# Tuning a minibinder against a Chloroflexota epimerase/dehydratase domain

Target, an NAD-dependent epimerase/dehydratase domain-containing protein from Chloroflexota (possibly just one domain of it): MMAEYYLRYWNENQGLTFTALRYGNVYGPRQDPNGEAGVISIFARRFLTHEGVRIDWDGEQRKDYVFVGDVARANVQALKRGDNEIFCIGTGRPVSVNEIYQTLAKLTDFEAPITKAPKRPGDIYQAFFECGKAERILAWKPFVSFEEGAKATVDFFRQQA

Starting binder, 63 residues: MSDDDDDDGRYRIELRVPISSVVESNVPKADLPEAVYEASLEAIGPFADDPRLRGVELEVTRL

Modelled complex:
């Protein structure tokens, strides 16, 4: 079952309305309070500490990674527009694990040793969002490229070291 | 008549994620965009790239 994401607000003249936002894979600077992390933050930390990384499958599996700042802007835009609509909030440009590796290697000037592993059960080879409705109706599009967002993420972890 | 220009109401925002939430109350309407933006960073940012982050629920209620 797909999780439903709601933005709900009350307007005195319009009553309670809903806007549902479905996010891609959200990434960006973060505190790591309990160690549950996705591939970008795991890789970023290991590149900075000069450790190895694990790449499952052939590394060409792709997801739509959307920067946290762009998601926050989508939430703001939904306050003004798009009542009773469902929007996908993503970049429309899937990024592979190998691309994440290459980007982080450049940003950290380190080639992390790779351990290969087989496909995990349930992994999807390619997942991405069709996001044109958000642009047309919410006047929202992503501003942060993957290279820019990855740099912001690496810089965050550097400051924590 | 424009209700946006005359709205002096106060609002409560609540942003919920699977493992945390951010609530801010008594927010003037004019401040809602900034409050939602900062609450979004606060609720989502610590869990960016977390596979448990499937989405969020934002509720805005006039007090």
């Amino acid at each position: 079952m797909m999780a439903e994401y709601y933005l709900r607000y009350w307007n005195e003249n319009q009553g309670l309305t809903f806007t549902a936002l479905r996010y891609g894979n959200v990434y960006g600077p973060r505190q790591d309070p309990n160690g549950e992390a996705g591939v970008i933050s795991i890789f970023a930390r290991r590149f900075l500490t000069h450790e190895g990384v694990r790449i499952d499958w052939d590394g060409e599996q792709r997801k739509d990674y959307v920067f946290v700042g762009d998601v926050a802007r989508a939430n703001v835009q939904a306050l003004k527009r798009g009542d009773n609509e469902i929007f996908c909030i993503g970049t429309g440009r899937p990024v592979s694990v190998n691309e994440i590796y290459q980007t982080l290697a450049k940003l950290t000037d380190f080639e992390a040793p790779i351990t290969k592993a087989p496909k995990r059960p349930g992994d999807i080879y390619q997942a991405f969002f069709e996001c044109g409705k958000a642009e047309r109706i919410l006047a929202w599009k992503p501003f942060v490229s993957f290279e820019e967002g990855a740099k912001a993420t690496v810089d965050f972890f550097r400051q924590q070291a | 008549m424009s209700d946006d220009d005359d709205d002096d109401g106060r609002y409560r925002i609540e942003l919920r994620v699977p493992i945390s939430s951010v609530v801010e109350s008594n927010v003037p309407k004019a401040d809602l965009p900034e409050a939602v933006y900062e609450a979004s960073l606060e609720a989502i940012g610590p869990f960016a790239d977390d596979p448990r982050l499937r989405g969020v629920e934002l509720e805005v209620t006039r007090l």

In the starting model, the binder's helix lay against the target helix running from V68 to L79. The binder loop after it reached the target's V26–S41 region, and the binder's third strand ran alongside target Y6–W10. All structures and changes in binding here were predicted, not measured.

## The binder's loops and third strand

Step 1 combined D3N and A48E. Against the target, this variant was predicted to perform worse than the starting design. Binder D3 had made no steady contact, while A48 had rested on target Y27 and G28. Glutamate may have been too long or too charged for that spot, but the variant could not be placed reliably and neither substitution was tested alone.

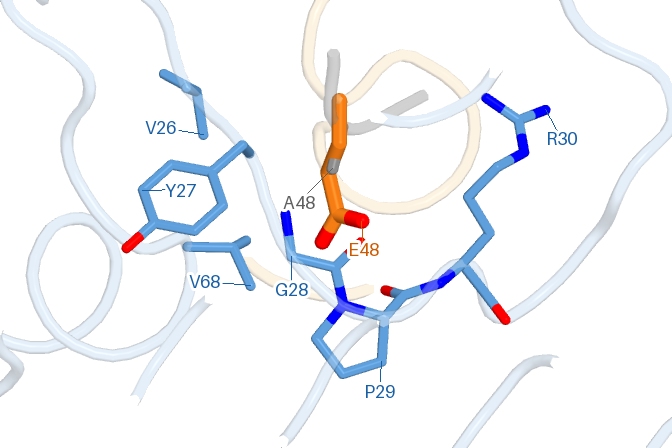
A48E near target Y27 and G28, with the old side chain gray, the new one orange and target residues blue. Only one of the repeated predictions is pictured each time, with dashes for its possible hydrogen bonds; the text counts only contacts that most of the models share.

Step 2 tried V56D and E59R on the third strand. Predicted affinity improved, and both were kept. Binder V56 had simply leaned on target Y23. D56 hydrogen-bonded to target Y23 and N75 and paired its backbone with target L21, suggesting that an acceptor suited this partly polar site. Binder residue 59 went from grazing target R8 to grazing T17 and F18, so the strand seemed to have changed partners. The gain belonged to the pair.

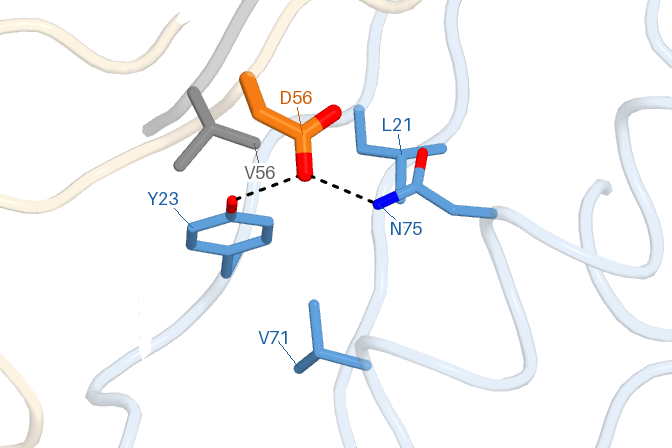
V56D with target L21, Y23 and N75.

Step 3, G9A, was expected to leave the binder far less able to bind than the best design so far. Binder G9 had no steady contact with the target, and the variant had no trustworthy pose. The loop may have needed glycine's backbone freedom, though the contacts offered no explanation.

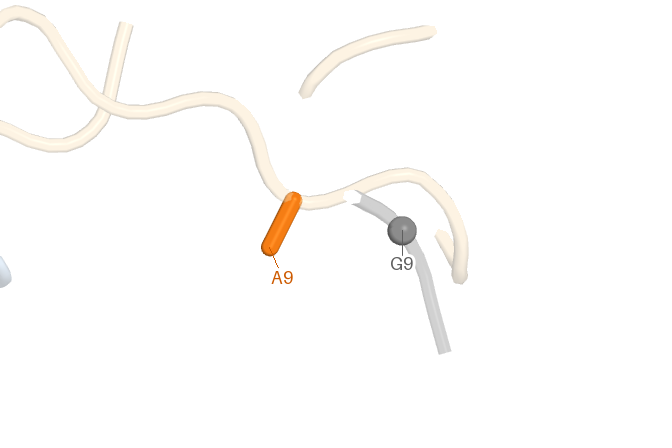
G9A, laid onto the earlier design's pose, with no target residue close enough to draw.

With F47Y in place at step 4, modelled binding was stronger, and the substitution was carried forward. Binder F47 had only brushed target R30, and Y47 made no steady contact. A hydroxyl might suit an exposed loop position, but no new interaction accounted for the gain.

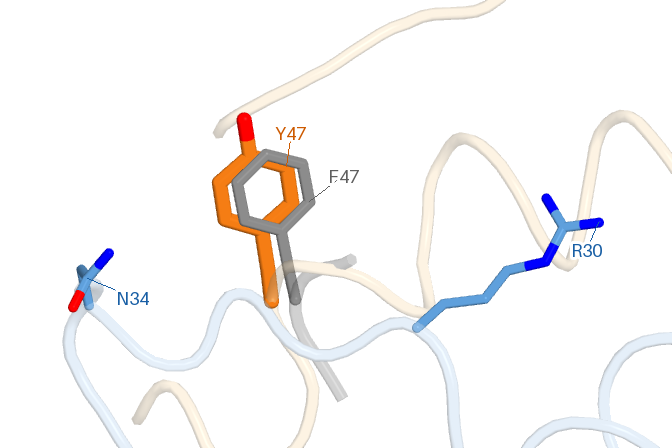
F47Y near target R30 and N34.

Step 5 paired D56M with L58H. The variant was predicted to perform far worse than the best design so far. Binder D56 had held its hydrogen bonds to target Y23 and N75, while L58 had paired with the backbone of target T19 and packed against N75. Methionine could not replace the carboxylate, and histidine made a nonpolar position polar. Either could have contributed, and no reliable pose emerged.

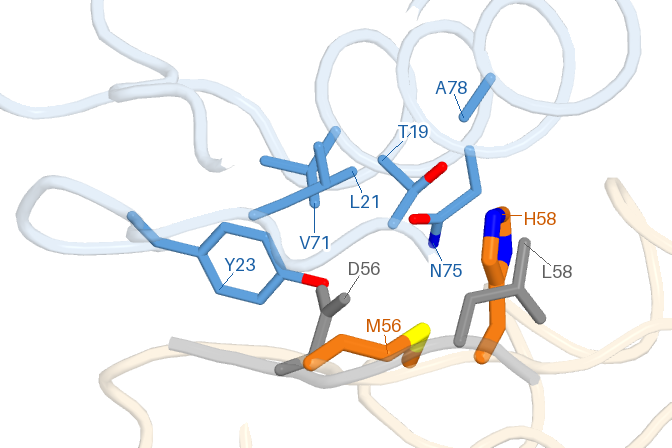
D56M and L58H among target T19, L21, Y23 and N75.

Step 6 was A48Y. Computed affinity dropped sharply. Binder A48 had touched target Y27 and made a backbone hydrogen bond to Q31. Tyrosine spread across target Y27–Q31 and V68, but binder P46 lost its backbone pairing with target D32, as did binder R62 with target G15. The ring probably displaced the binder, and both this result and step 1 fitted a preference for a small residue here.

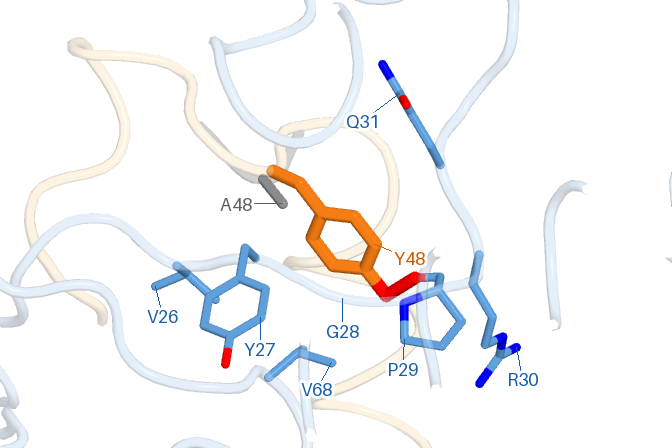
A48Y with target Y27 through Q31 and V68.

## The helix face and the supporting scaffold

Step 7, Y37F, was expected to leave the binder about as able to bind as before, and it was not adopted. Both rings packed against target A72, R73 and V76, so the hydroxyl appeared to add little.

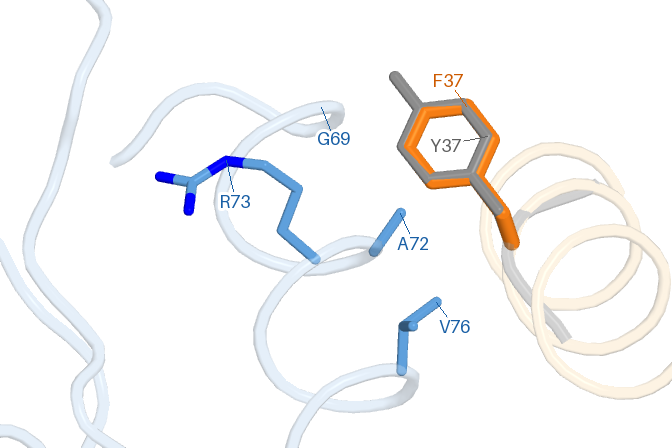
Y37F beside target A72, R73 and V76.

With L15V and S20G in place at step 8, predicted binding was stronger, and this became the best design so far. Binder residue 15, in the first strand, only grazed target N75 before and after, and residue 20 had no steady contact in either form. Any benefit was probably indirect, through the binder's fold, and could not be assigned to either substitution.

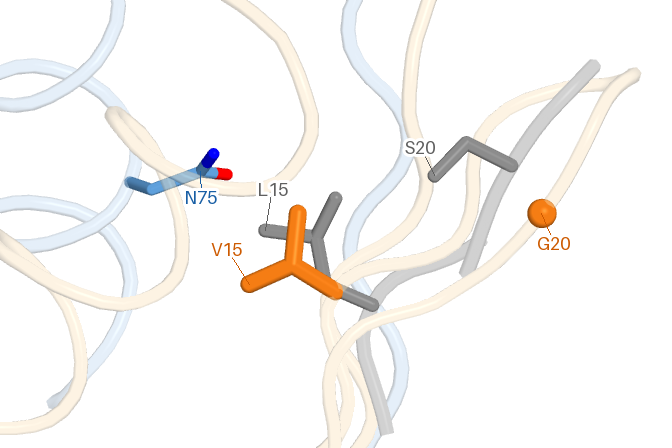
L15V and S20G, with target N75.

Step 9 combined Y37F with R54K. The variant was predicted to perform on par with the best design so far, and neither was kept. Phenylalanine again preserved the packing on the target helix. Binder K54 retained backbone pairing with target Y23 but lacked arginine's hydrogen bond to the target G24 backbone, which therefore looked dispensable.

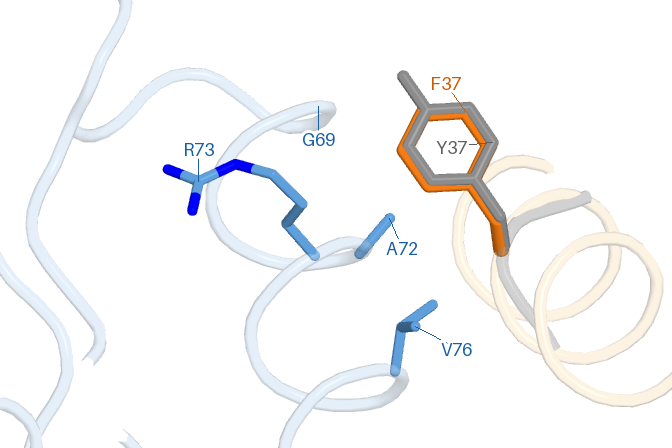
Y37F with target G69, A72, R73 and V76.

Step 10 tried P33Y and D56I. Modelled affinity worsened greatly. Binder P33 had touched target L79, and tyrosine also reached V76 and K80. Isoleucine, however, lost the hydrogen bonds to target Y23 and N75 and paired with target Y6 instead of L21 as the pose shifted. Losing the polar anchor may have let the strand slip, although P33Y could have contributed.

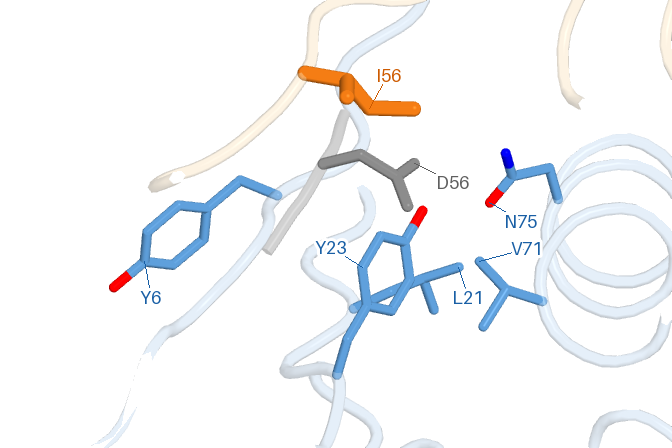
D56I with target Y6, L21, Y23 and N75.

Step 11, Y37L with D49T, was expected to leave the binder much less able to bind. Leucine kept contact with target A72 and V76 but no longer reached R73. Threonine kept the backbone pairing with target V26 and added contacts around Y27, A37 and G38, while neighboring binder A48 lost its hydrogen bond to target Q31. Giving up the ring, the carboxylate or both could have caused the drop.

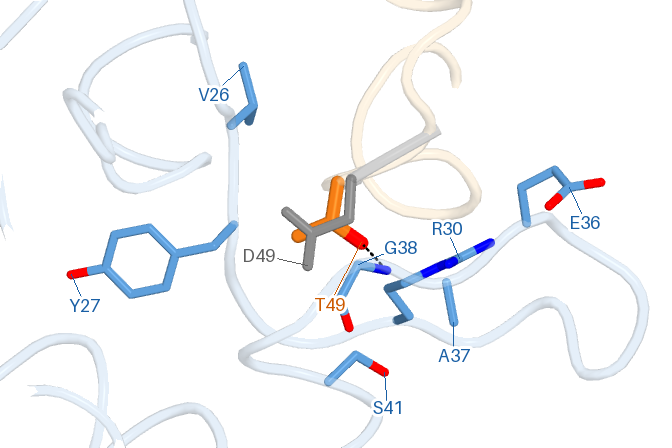
D49T with target V26, Y27, A37 and G38.

With I19Q in place at step 12, computed binding was stronger, so it was carried forward. Neither residue at this binder loop position made steady contact with the target. Elsewhere, binder L53 gained packing on target V26 and binder R59 on target F18, while hydrogen bonds from binder R54 and G55 disappeared. The link to I19Q was unclear.

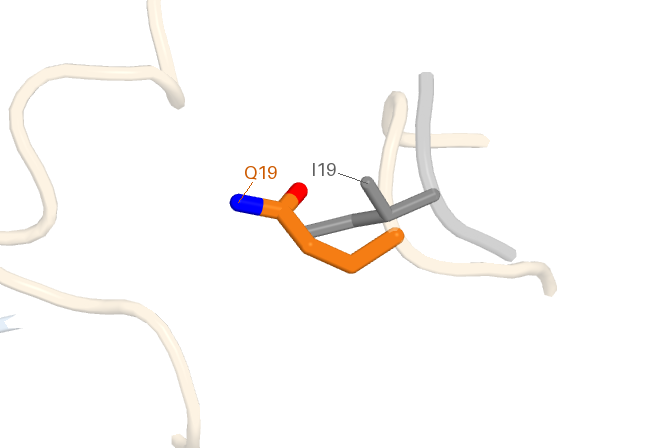
I19Q, with no target residue close enough to draw.

## Along the strand pairing

Step 13 combined P46E and D56V. Against the target, it was predicted to perform far worse than the best design so far. Binder P46 had paired with the target D32 backbone, whereas glutamate only skimmed that loop. Valine kept just packing on target Y23, and the pose moved. Anchors in the loop and strand had gone together, so their costs could not be separated.

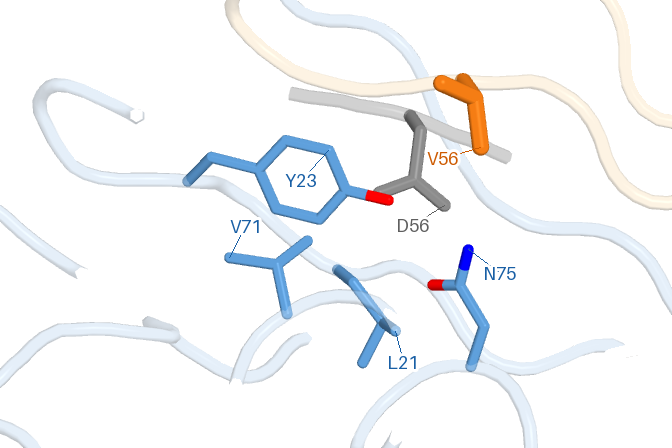
D56V among target L21, Y23, V71 and N75.

Step 14 was V60L. Predicted affinity held about level, and valine stayed. Leucine kept the backbone pairing with target T17 and reached L79, but binder R59 lost contact with target F18 and binder R62 lost its pairing with target G15. The gains and losses may have cancelled.

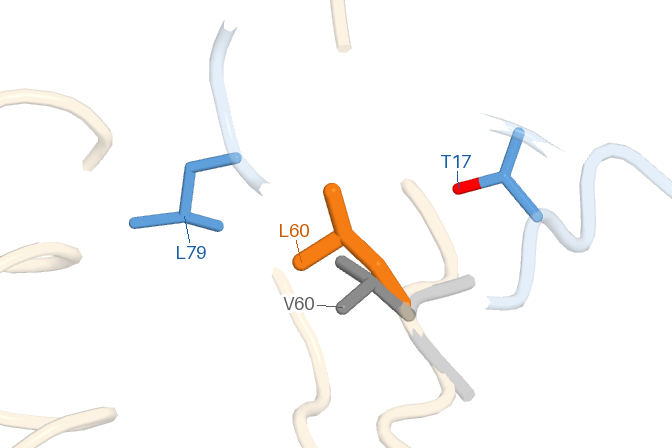
V60L with target T17 and L79.

Step 15, D56V alone, was expected to leave the binder far less able to bind. Valine still touched target Y23, but the hydrogen bonds to Y23 and N75 and the backbone pairing with L21 were gone. This isolated the value of aspartate. It also fitted the methionine and isoleucine variants, suggesting that nonpolar bulk could not replace those hydrogen bonds.

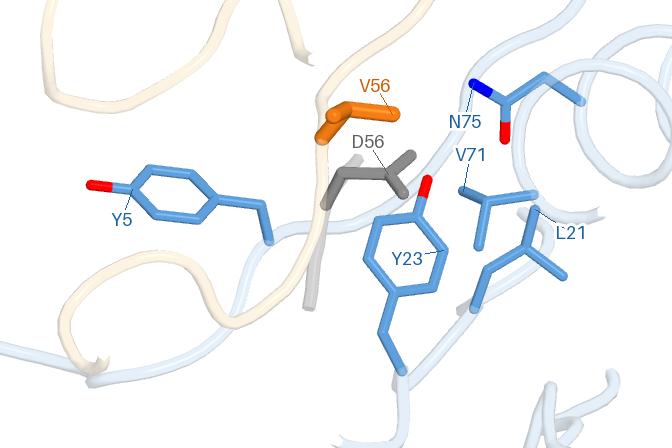
D56V with target Y5, L21, Y23 and N75.

With L58F in place at step 16, modelled binding was weaker than for the best design so far. Phenylalanine kept leucine's backbone pairing with target T19 and its contact with N75, adding packing on T19, A78 and L79. Binder R62, however, lost its pairing with target G15. The larger ring may have pushed the end of the strand away.

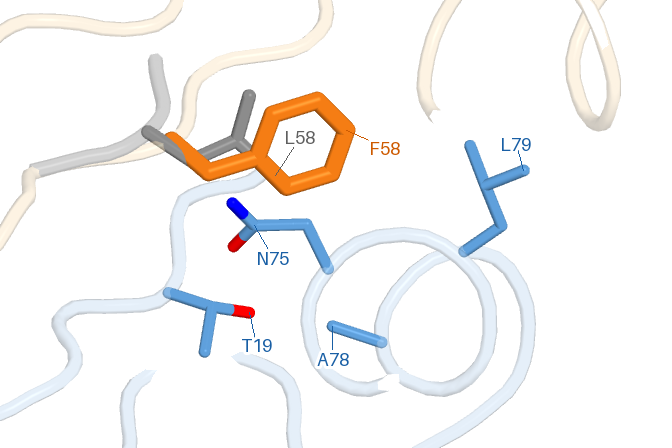
L58F with target T19, N75, A78 and L79.

## The interface as a whole

The best design overall came from step 12 and carried L15V, I19Q, S20G, F47Y, V56D and E59R. It was predicted to bind far better than the start, with a confidently modelled interface.

Final binder: MSDDDDDDGRYRIEVRVPQGSVVESNVPKADLPEAVYEASLEAIGPYADDPRLRGDELRVTRL

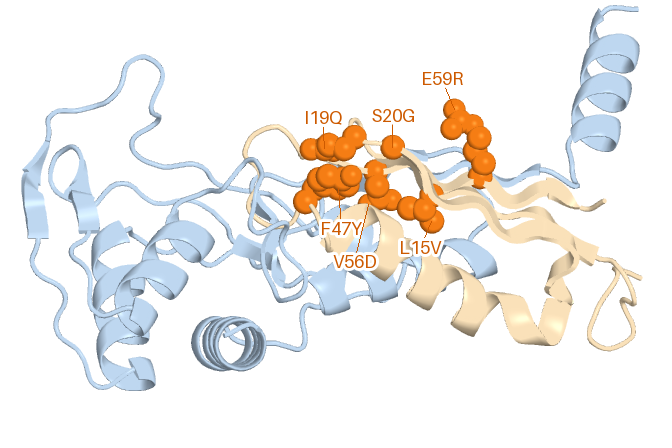
The whole final complex, with the target pale blue, the binder pale orange and side chains that differ from the start as orange spheres.

The predictions favored a binder strand whose residues 56, 58, 60 and 62 paired with target L21, T19, T17 and G15. The clearest side-chain preference was aspartate at 56, hydrogen-bonded to target Y23 and N75. Leucine suited 58, and either valine or leucine served at 60.

On the helix, the models placed binder P33, V36, L41 and I44 against the target's nonpolar V68–L79 face, with binder S40 hydrogen-bonded to target N75. Either tyrosine or phenylalanine worked at 37. In the loop, they favored a small residue at 48 and retained P46 and D49, the latter hydrogen-bonded to target G38, I40 and S41, although those two were only changed alongside other substitutions.

The predictions argued against nonpolar residues at binder position 56, rings at 48 or 58, and alanine in place of G9. Extra contacts alone were a poor guide, since bulkier side chains often gained packing while backbone pairing was lost elsewhere.